Mutations in a minibinder directed at a Haloferax DUSAM domain-containing protein

A glycine, the one residue without a side chain, lies among leucines, a methionine and a tyrosine on a helical face of the target, the DUSAM domain-containing protein of Haloferax. A three-helix binder of 64 residues is modelled against this face. All structures here are computed, and every statement about binding rests on a prediction rather than a measurement.

Target sequence: MTDAVDLPVRVRDALTAAFGDAREAIRSGDTETARECTEKASRILQHKVPPSPLKEQLKHGLAAVERTVADEPLVASEYLRLMKQLLDE

Starting binder: RSRDERYLAFFARKLVRSIVRERGSLESVERIVRAFYRASGLDDDLSRALALFRRYYLRLARRR

Co-folded model of the target and the binder:
């Protein structure tokens, strides 16, 4: 278990919701909405999450989602699932 | 190894475990490792990574 960052409940919930909404958009084939959700998550991460291993892991994950969401949406969905799991650890 | 590859390997290991748990295929592992390495600009390391994660998958699938 990596050391978890102690996030305010509102921040954890907002990130979890954004990742879930992105996955739902991907399931529906709505790439534009999925990108909007991950951009929202990126802003929350940048502004509300302190420097930490978790922040860097999520930054790398969001970059990977951006690169795969259009051409490999099931892979992007798996990245998002793992990022949600990181928030629950 | 670069810092980027360490974070990438972290995600890839977790995903391979998840694929095995859900009885997913080796092809899924290969697809995801390619996507992870492509997204991080580590294309030069991809052949080595595929060999590593194929063996990891097979080891986990046998012990599941």
């Amino acid at each position: 278990m990596t050391d978890a960052v102690d996030l305010p409940v509102r921040v954890r919930d907002a990130l979890t919701a954004a990742f879930g909404d992105a996955r739902e958009a991907i399931r529906s084939g709505d790439t534009e909405t999925a990108r909007e959700c991950t951009e929202k998550a990126s802003r929350i991460l940048q502004h509300k999450v302190p420097p930490s291993p978790l922040k860097e892991q999520l930054k790398h994950g969001l970059a990977a989602v951006e690169r795969t969401v259009a051409d490999e949406p099931l892979v992007a969905s798996e990245y998002l699932r793992l990022m949600k799991q990181l928030l629950d650890e | 190894r670069s810092r980027d590859e360490r974070y990438l390997a972290f995600f890839a290991r977790k995903l391979v475990r998840s694929i095995v748990r859900e009885r997913g295929s080796l092809e899924s592992v290969e697809r995801i490792v390619r996507a992870f390495y492509r997204a991080s600009g580590l294309d030069d390391d991809l052949s080595r990574a595929l060999a590593l994660f194929r063996r990891y998958y097979l080891r986990l699938a046998r012990r599941r």

Below, "position" always refers to the binder, and residues written like G61 belong to the target. Each mutant is compared with the parent sequence, the best design up to that point.

The first mutant changes R to Y at position 38, where the helix 2 arginine forms a salt bridge with E72. It is predicted to bind worse. No reliable placement emerges, perhaps because tyrosine cannot supply the positive charge.

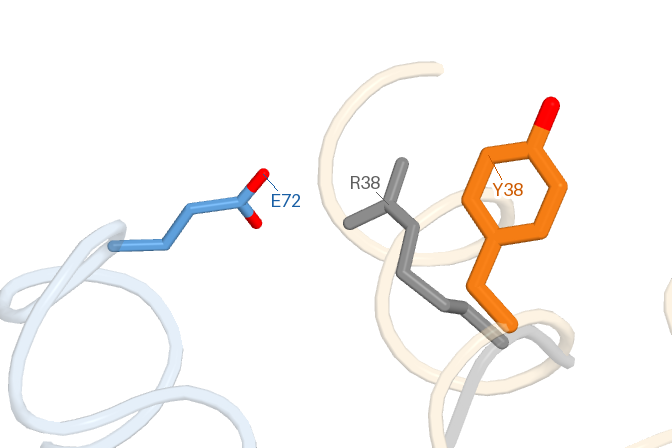
R to Y at position 38 near E72, overlaid on the parent's pose, with the old side chain gray, the new one orange and target residues blue. Throughout, dashed lines are the polar contacts of just the one model drawn; the text goes by what most predictions agree on, which may be fewer bonds.

F to L at position 10 is paired with E to K at position 22. The helix 1 phenylalanine rests against Q57 and L86, while the loop glutamate has no regular partner. Predicted affinity falls, and the binding mode becomes uncertain. Leucine may cover less surface, but the charge reversal could also contribute.

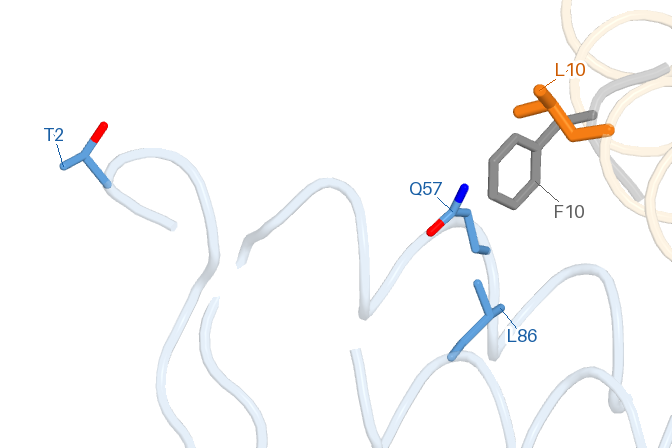
F to L at position 10, with T2, Q57 and L86.

Two helix 1 mutations follow, K to R at position 14 and I to L at position 19. The lysine touches L86 and pairs with E89; the isoleucine makes no lasting target contact. The result is a predicted gain, and both are kept. Arginine preserves the lysine's contacts and leucine adds none, while position 22 gains a salt bridge to R81 and position 40 a hydrogen bond to R67. Arginine's broad charged group may suit E89, though the mutations are not separated.

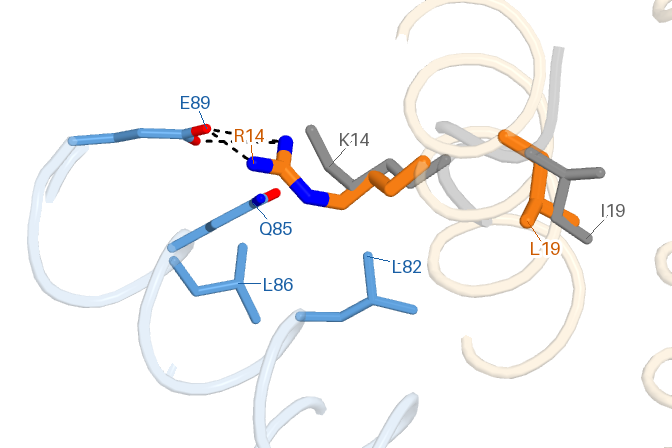
K to R at position 14 and I to L at position 19, with L82, Q85, L86 and E89.

L to I at position 15 accompanies F to N at position 36. The leucine lies against E78 and L82, and the phenylalanine against V75 and Y79. Together they are expected to reduce affinity greatly. The model finds no convincing arrangement, plausibly because a small polar amide replaces a hydrophobic ring, although isoleucine's branching may also fit poorly.

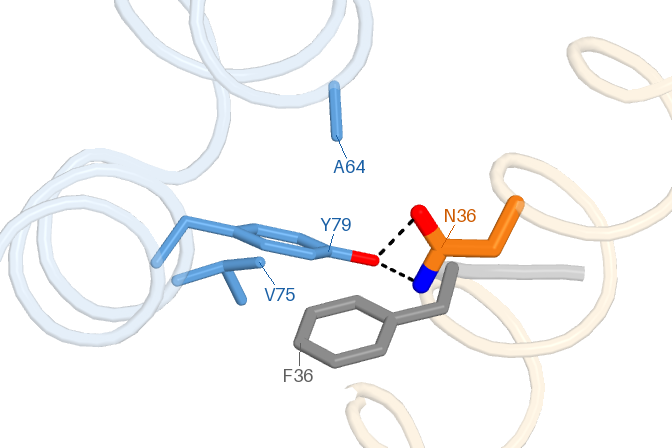
F to N at position 36, with A64, V75 and Y79.

Another mutant has D to F at position 4, which grazes H60, and F to W at position 10, which contacts Q57 and L86. The predicted loss is large. With no dependable complex to inspect, crowding by either new ring is only a possibility.

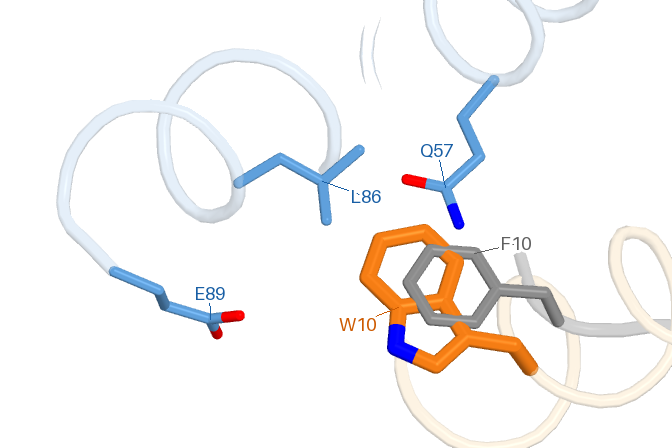
F to W at position 10, overlaid on the parent's pose, with Q57, L86 and E89.

L to R at position 15 is combined with A to F at position 39. The leucine meets E78 and L82; the alanine touches R67 and shares a backbone hydrogen bond with it. This mutant is predicted to bind much worse and has no settled placement. Charge beside L82, or bulk in alanine's small space, could be responsible.

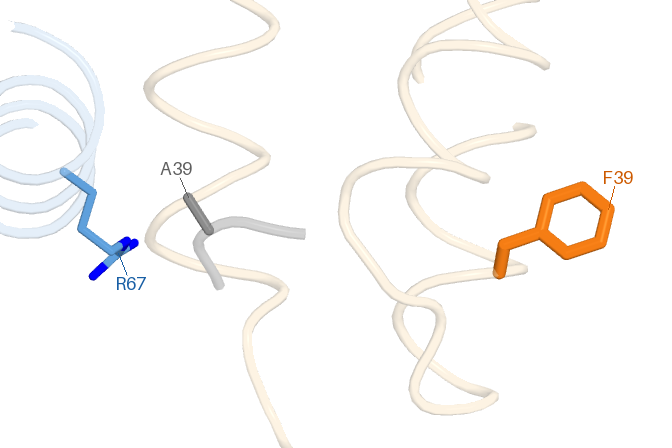
A to F at position 39, overlaid on the parent's pose, with R67.

L to A at position 8 shortens a side chain that leans on H60. Predicted affinity rises, and the mutation is carried forward. Alanine only brushes H60, and position 36 now reaches L82. Position 22 loses R81, position 32 loses V75 and position 40 loses R67. The smaller residue may let the helices settle differently, but the contacts alone do not explain the gain.

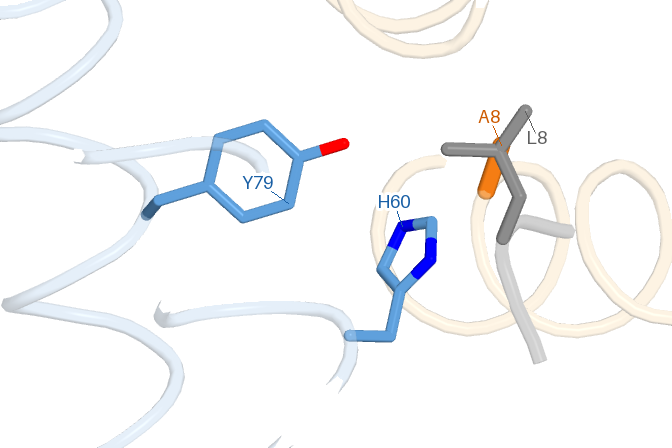
L to A at position 8, with H60 and Y79.

F to S at position 10 removes the ring lying against Q57 and L86. It is expected to reduce affinity. Serine scarcely reaches Q57 and leaves L86, and position 18 loses its hydrogen bond to R81. New hydrogen bonds from positions 7, 36 and 40 apparently do not make up for the lost packing.

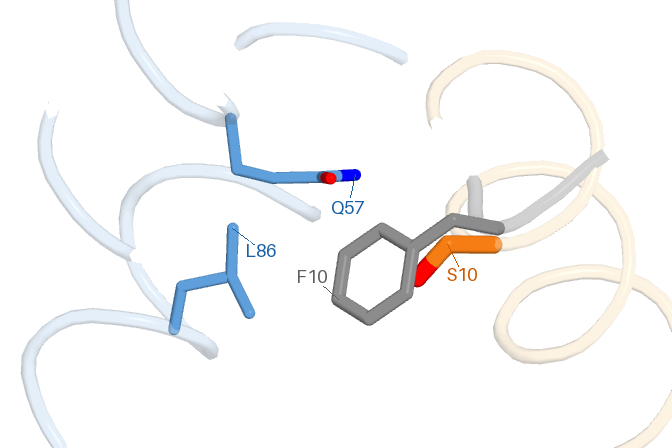
F to S at position 10, with Q57 and L86.

R to Q at position 14 comes with F to Y at position 36. The arginine contacts L86 and pairs with E89, and the phenylalanine sits against V75, Y79 and L82. Predicted affinity falls sharply, leaving no trustworthy model of the complex. The missing charge, a hydroxyl in a hydrophobic patch, or both may be the cause.

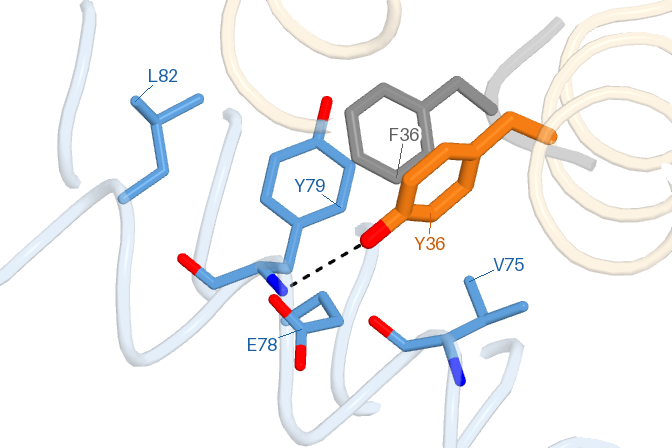
F to Y at position 36, with V75, E78, Y79 and L82.

F to W at position 11 is joined by L to S at position 60. The phenylalanine is surrounded by Q57, H60, G61, Y79, L82, M83 and L86, whereas the helix 3 leucine has no persistent target contact. The pair is expected to enhance affinity greatly, and both enter the parent sequence. Tryptophan keeps all those neighbors except H60 and hydrogen-bonds to the Q57 backbone; serine makes no steady contact. Position 4 gains a backbone hydrogen bond with H60, position 15 regains E78 and L82, and position 35 leaves V75. The space over G61 plausibly suits a larger ring with a hydrogen-bond donor, though the serine's share is untested.

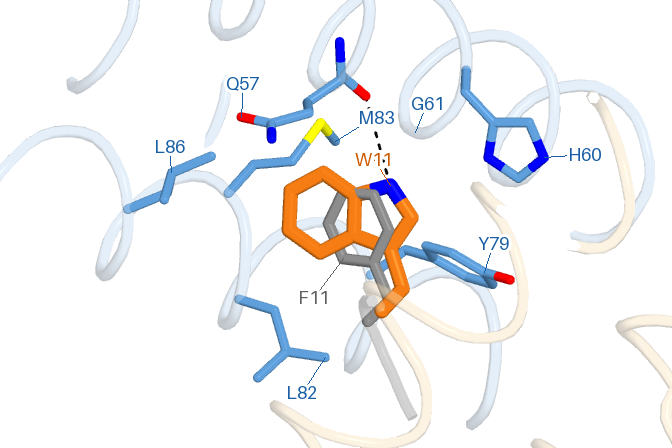
F to W at position 11, with Q57, H60, G61, Y79, L82, M83 and L86.

Y to L at position 7 replaces a ring that touches E56, Q57 and H60. Predicted affinity is essentially unchanged, and the parent sequence stays. Leucine retains Q57 and H60, and position 4 gains a hydrogen bond to H60, suggesting that the ring is dispensable.

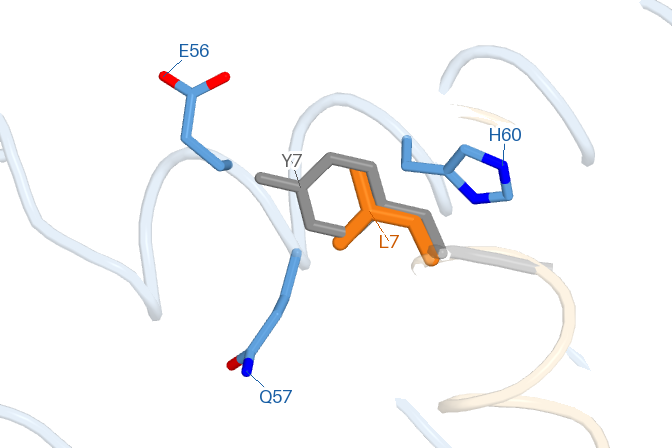
Y to L at position 7, with E56, Q57 and H60.

F to K at position 36 alters the residue nestled among V75, E78, Y79 and L82. A large predicted loss follows, with no well-defined binding mode. Although E78 is near, the patch probably needs hydrophobic cover more than a countercharge.

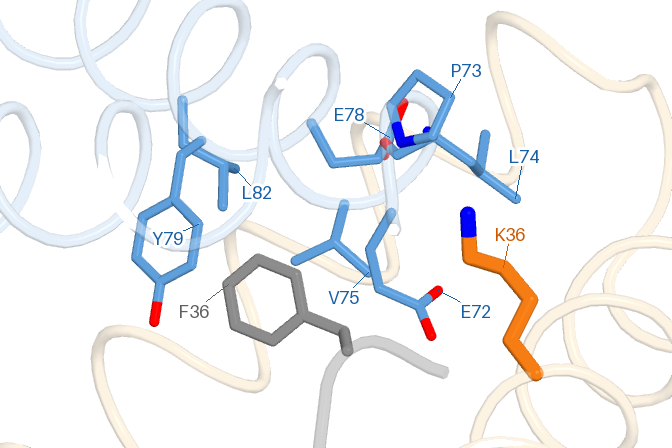
F to K at position 36, overlaid on the parent's pose, with E72, P73, L74, V75, E78, Y79 and L82.

F to R at position 36 exchanges the same ring, with the same four neighbors, for arginine. The mutant is predicted to bind far worse and cannot be placed reliably. Arginine's flat tip is likely too polar to stand in for phenylalanine.

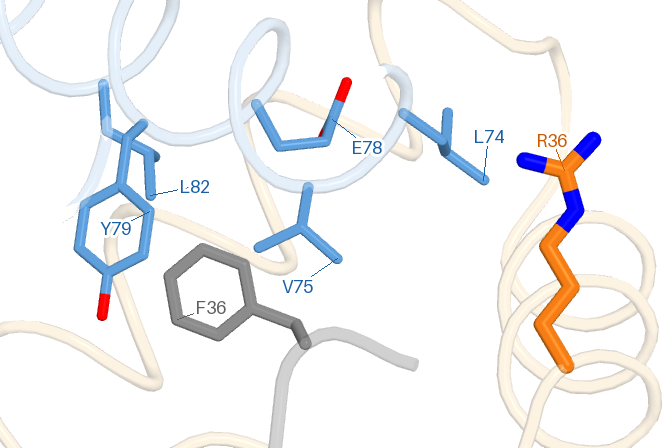
F to R at position 36, overlaid on the parent's pose, with L74, V75, E78, Y79 and L82.

Y to L at position 7 returns with S to E at position 47. The tyrosine contacts E56, Q57 and H60, and the helix 3 serine has no regular partner. Predicted binding is about the same, so neither is adopted. Leucine again holds Q57 and H60, while the glutamate forms no lasting contact, which may explain its tolerance.

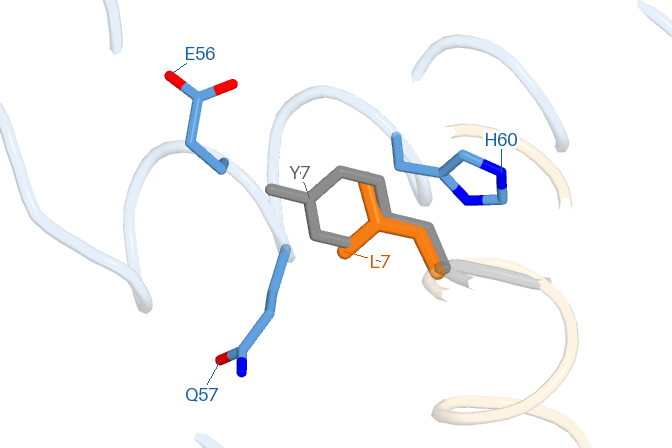
Y to L at position 7, with E56, Q57 and H60.

R to Q at position 14, now alone, replaces the salt-bridge partner of E89. Predicted affinity falls steeply. Glutamine rests against L82 instead and loses the bridge, pointing to a need for positive charge here.

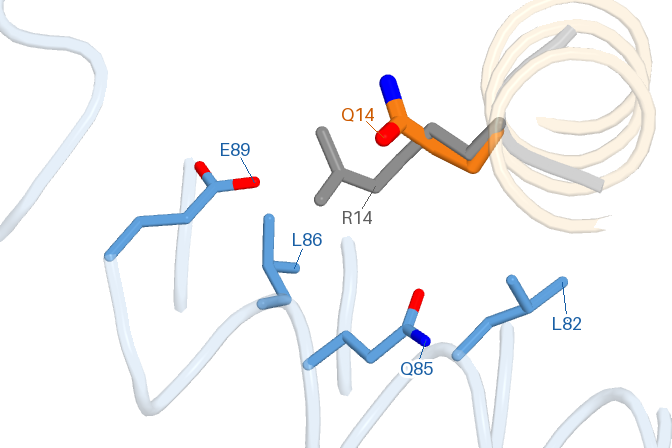
R to Q at position 14, with L82, Q85, L86 and E89.

R to E at position 17 and E to D at position 22 change two residues without steady target contacts. The outcome is a predicted loss. The glutamate finds no partner, the aspartate skims R81, and position 18 gains a hydrogen bond to Q85. These contacts do not account for the loss; added negative charge facing an acidic target might.

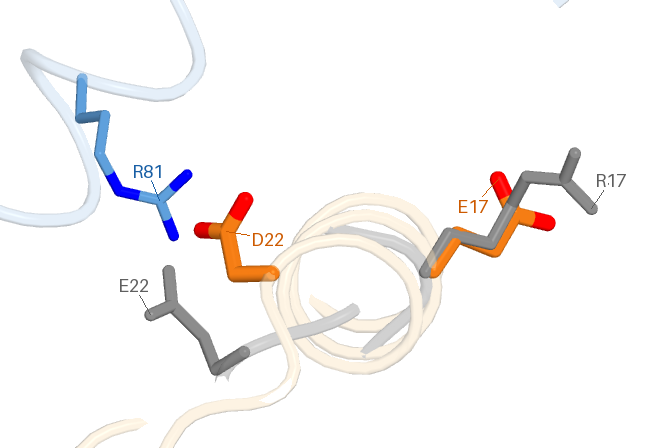
R to E at position 17 and E to D at position 22, with R81.

R to N at position 14 is coupled with L to V at position 15. The arginine pairs with E89, and the leucine lies against E78 and L82. These mutations are expected to reduce affinity severely, and no credible placement remains. Losing the charge fits the glutamine result, and the shorter valine may also weaken packing.

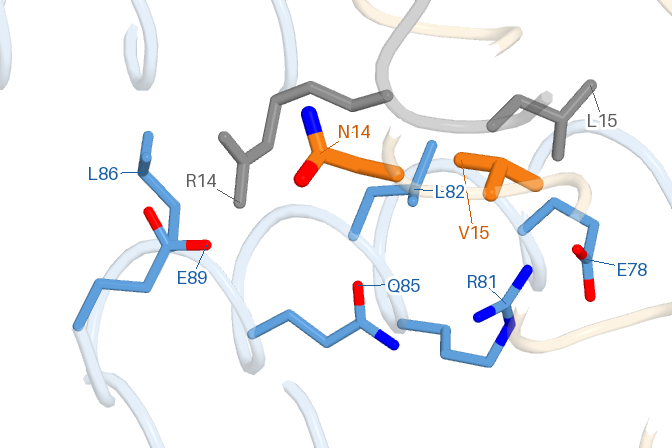
R to N at position 14 and L to V at position 15, overlaid on the parent's pose, with E78, R81, L82, Q85, L86 and E89.

The best design carries L to A at position 8, F to W at position 11, K to R at position 14, I to L at position 19 and L to S at position 60. It is predicted to bind far better than the starting binder, with a confidently modelled interface.

Final binder: RSRDERYAAFWARRLVRSLVRERGSLESVERIVRAFYRASGLDDDLSRALALFRRYYLRSARRR

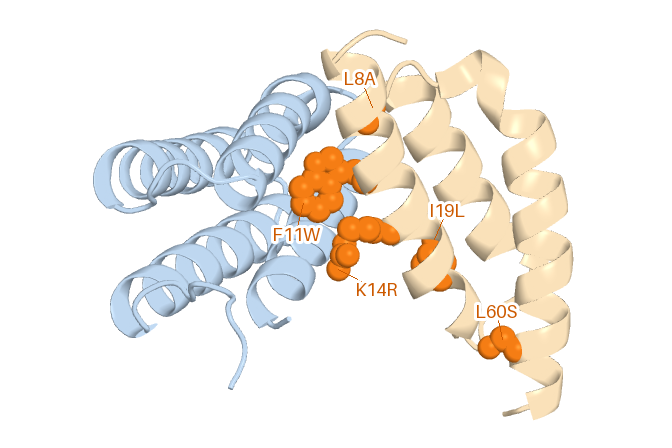
The final complex, with the target pale blue, the binder pale orange and side chains that differ from the start as orange spheres.

The predictions favor a hydrophobic center with polar contacts around its rim. They favor tryptophan at position 11, over G61 and bonded to the Q57 backbone, and phenylalanine at positions 10 and 36, covering L86 and the patch of V75, Y79 and L82 respectively. Position 14 needs a positive side chain for E89. Leucine appears suitable at position 15, although it is never mutated alone. Alanine is preferred to leucine at position 8, and position 7 accepts tyrosine or leucine. In the final model, positions 32 and 39 extend the packing, while positions 3, 4, 18 and 40 make polar contacts with E56, H60, R81 and Y79 respectively. The predictions argue most clearly against positive charge at position 36 and a neutral amide at position 14, and also against serine at position 10 and, in the starting design, tyrosine at position 38.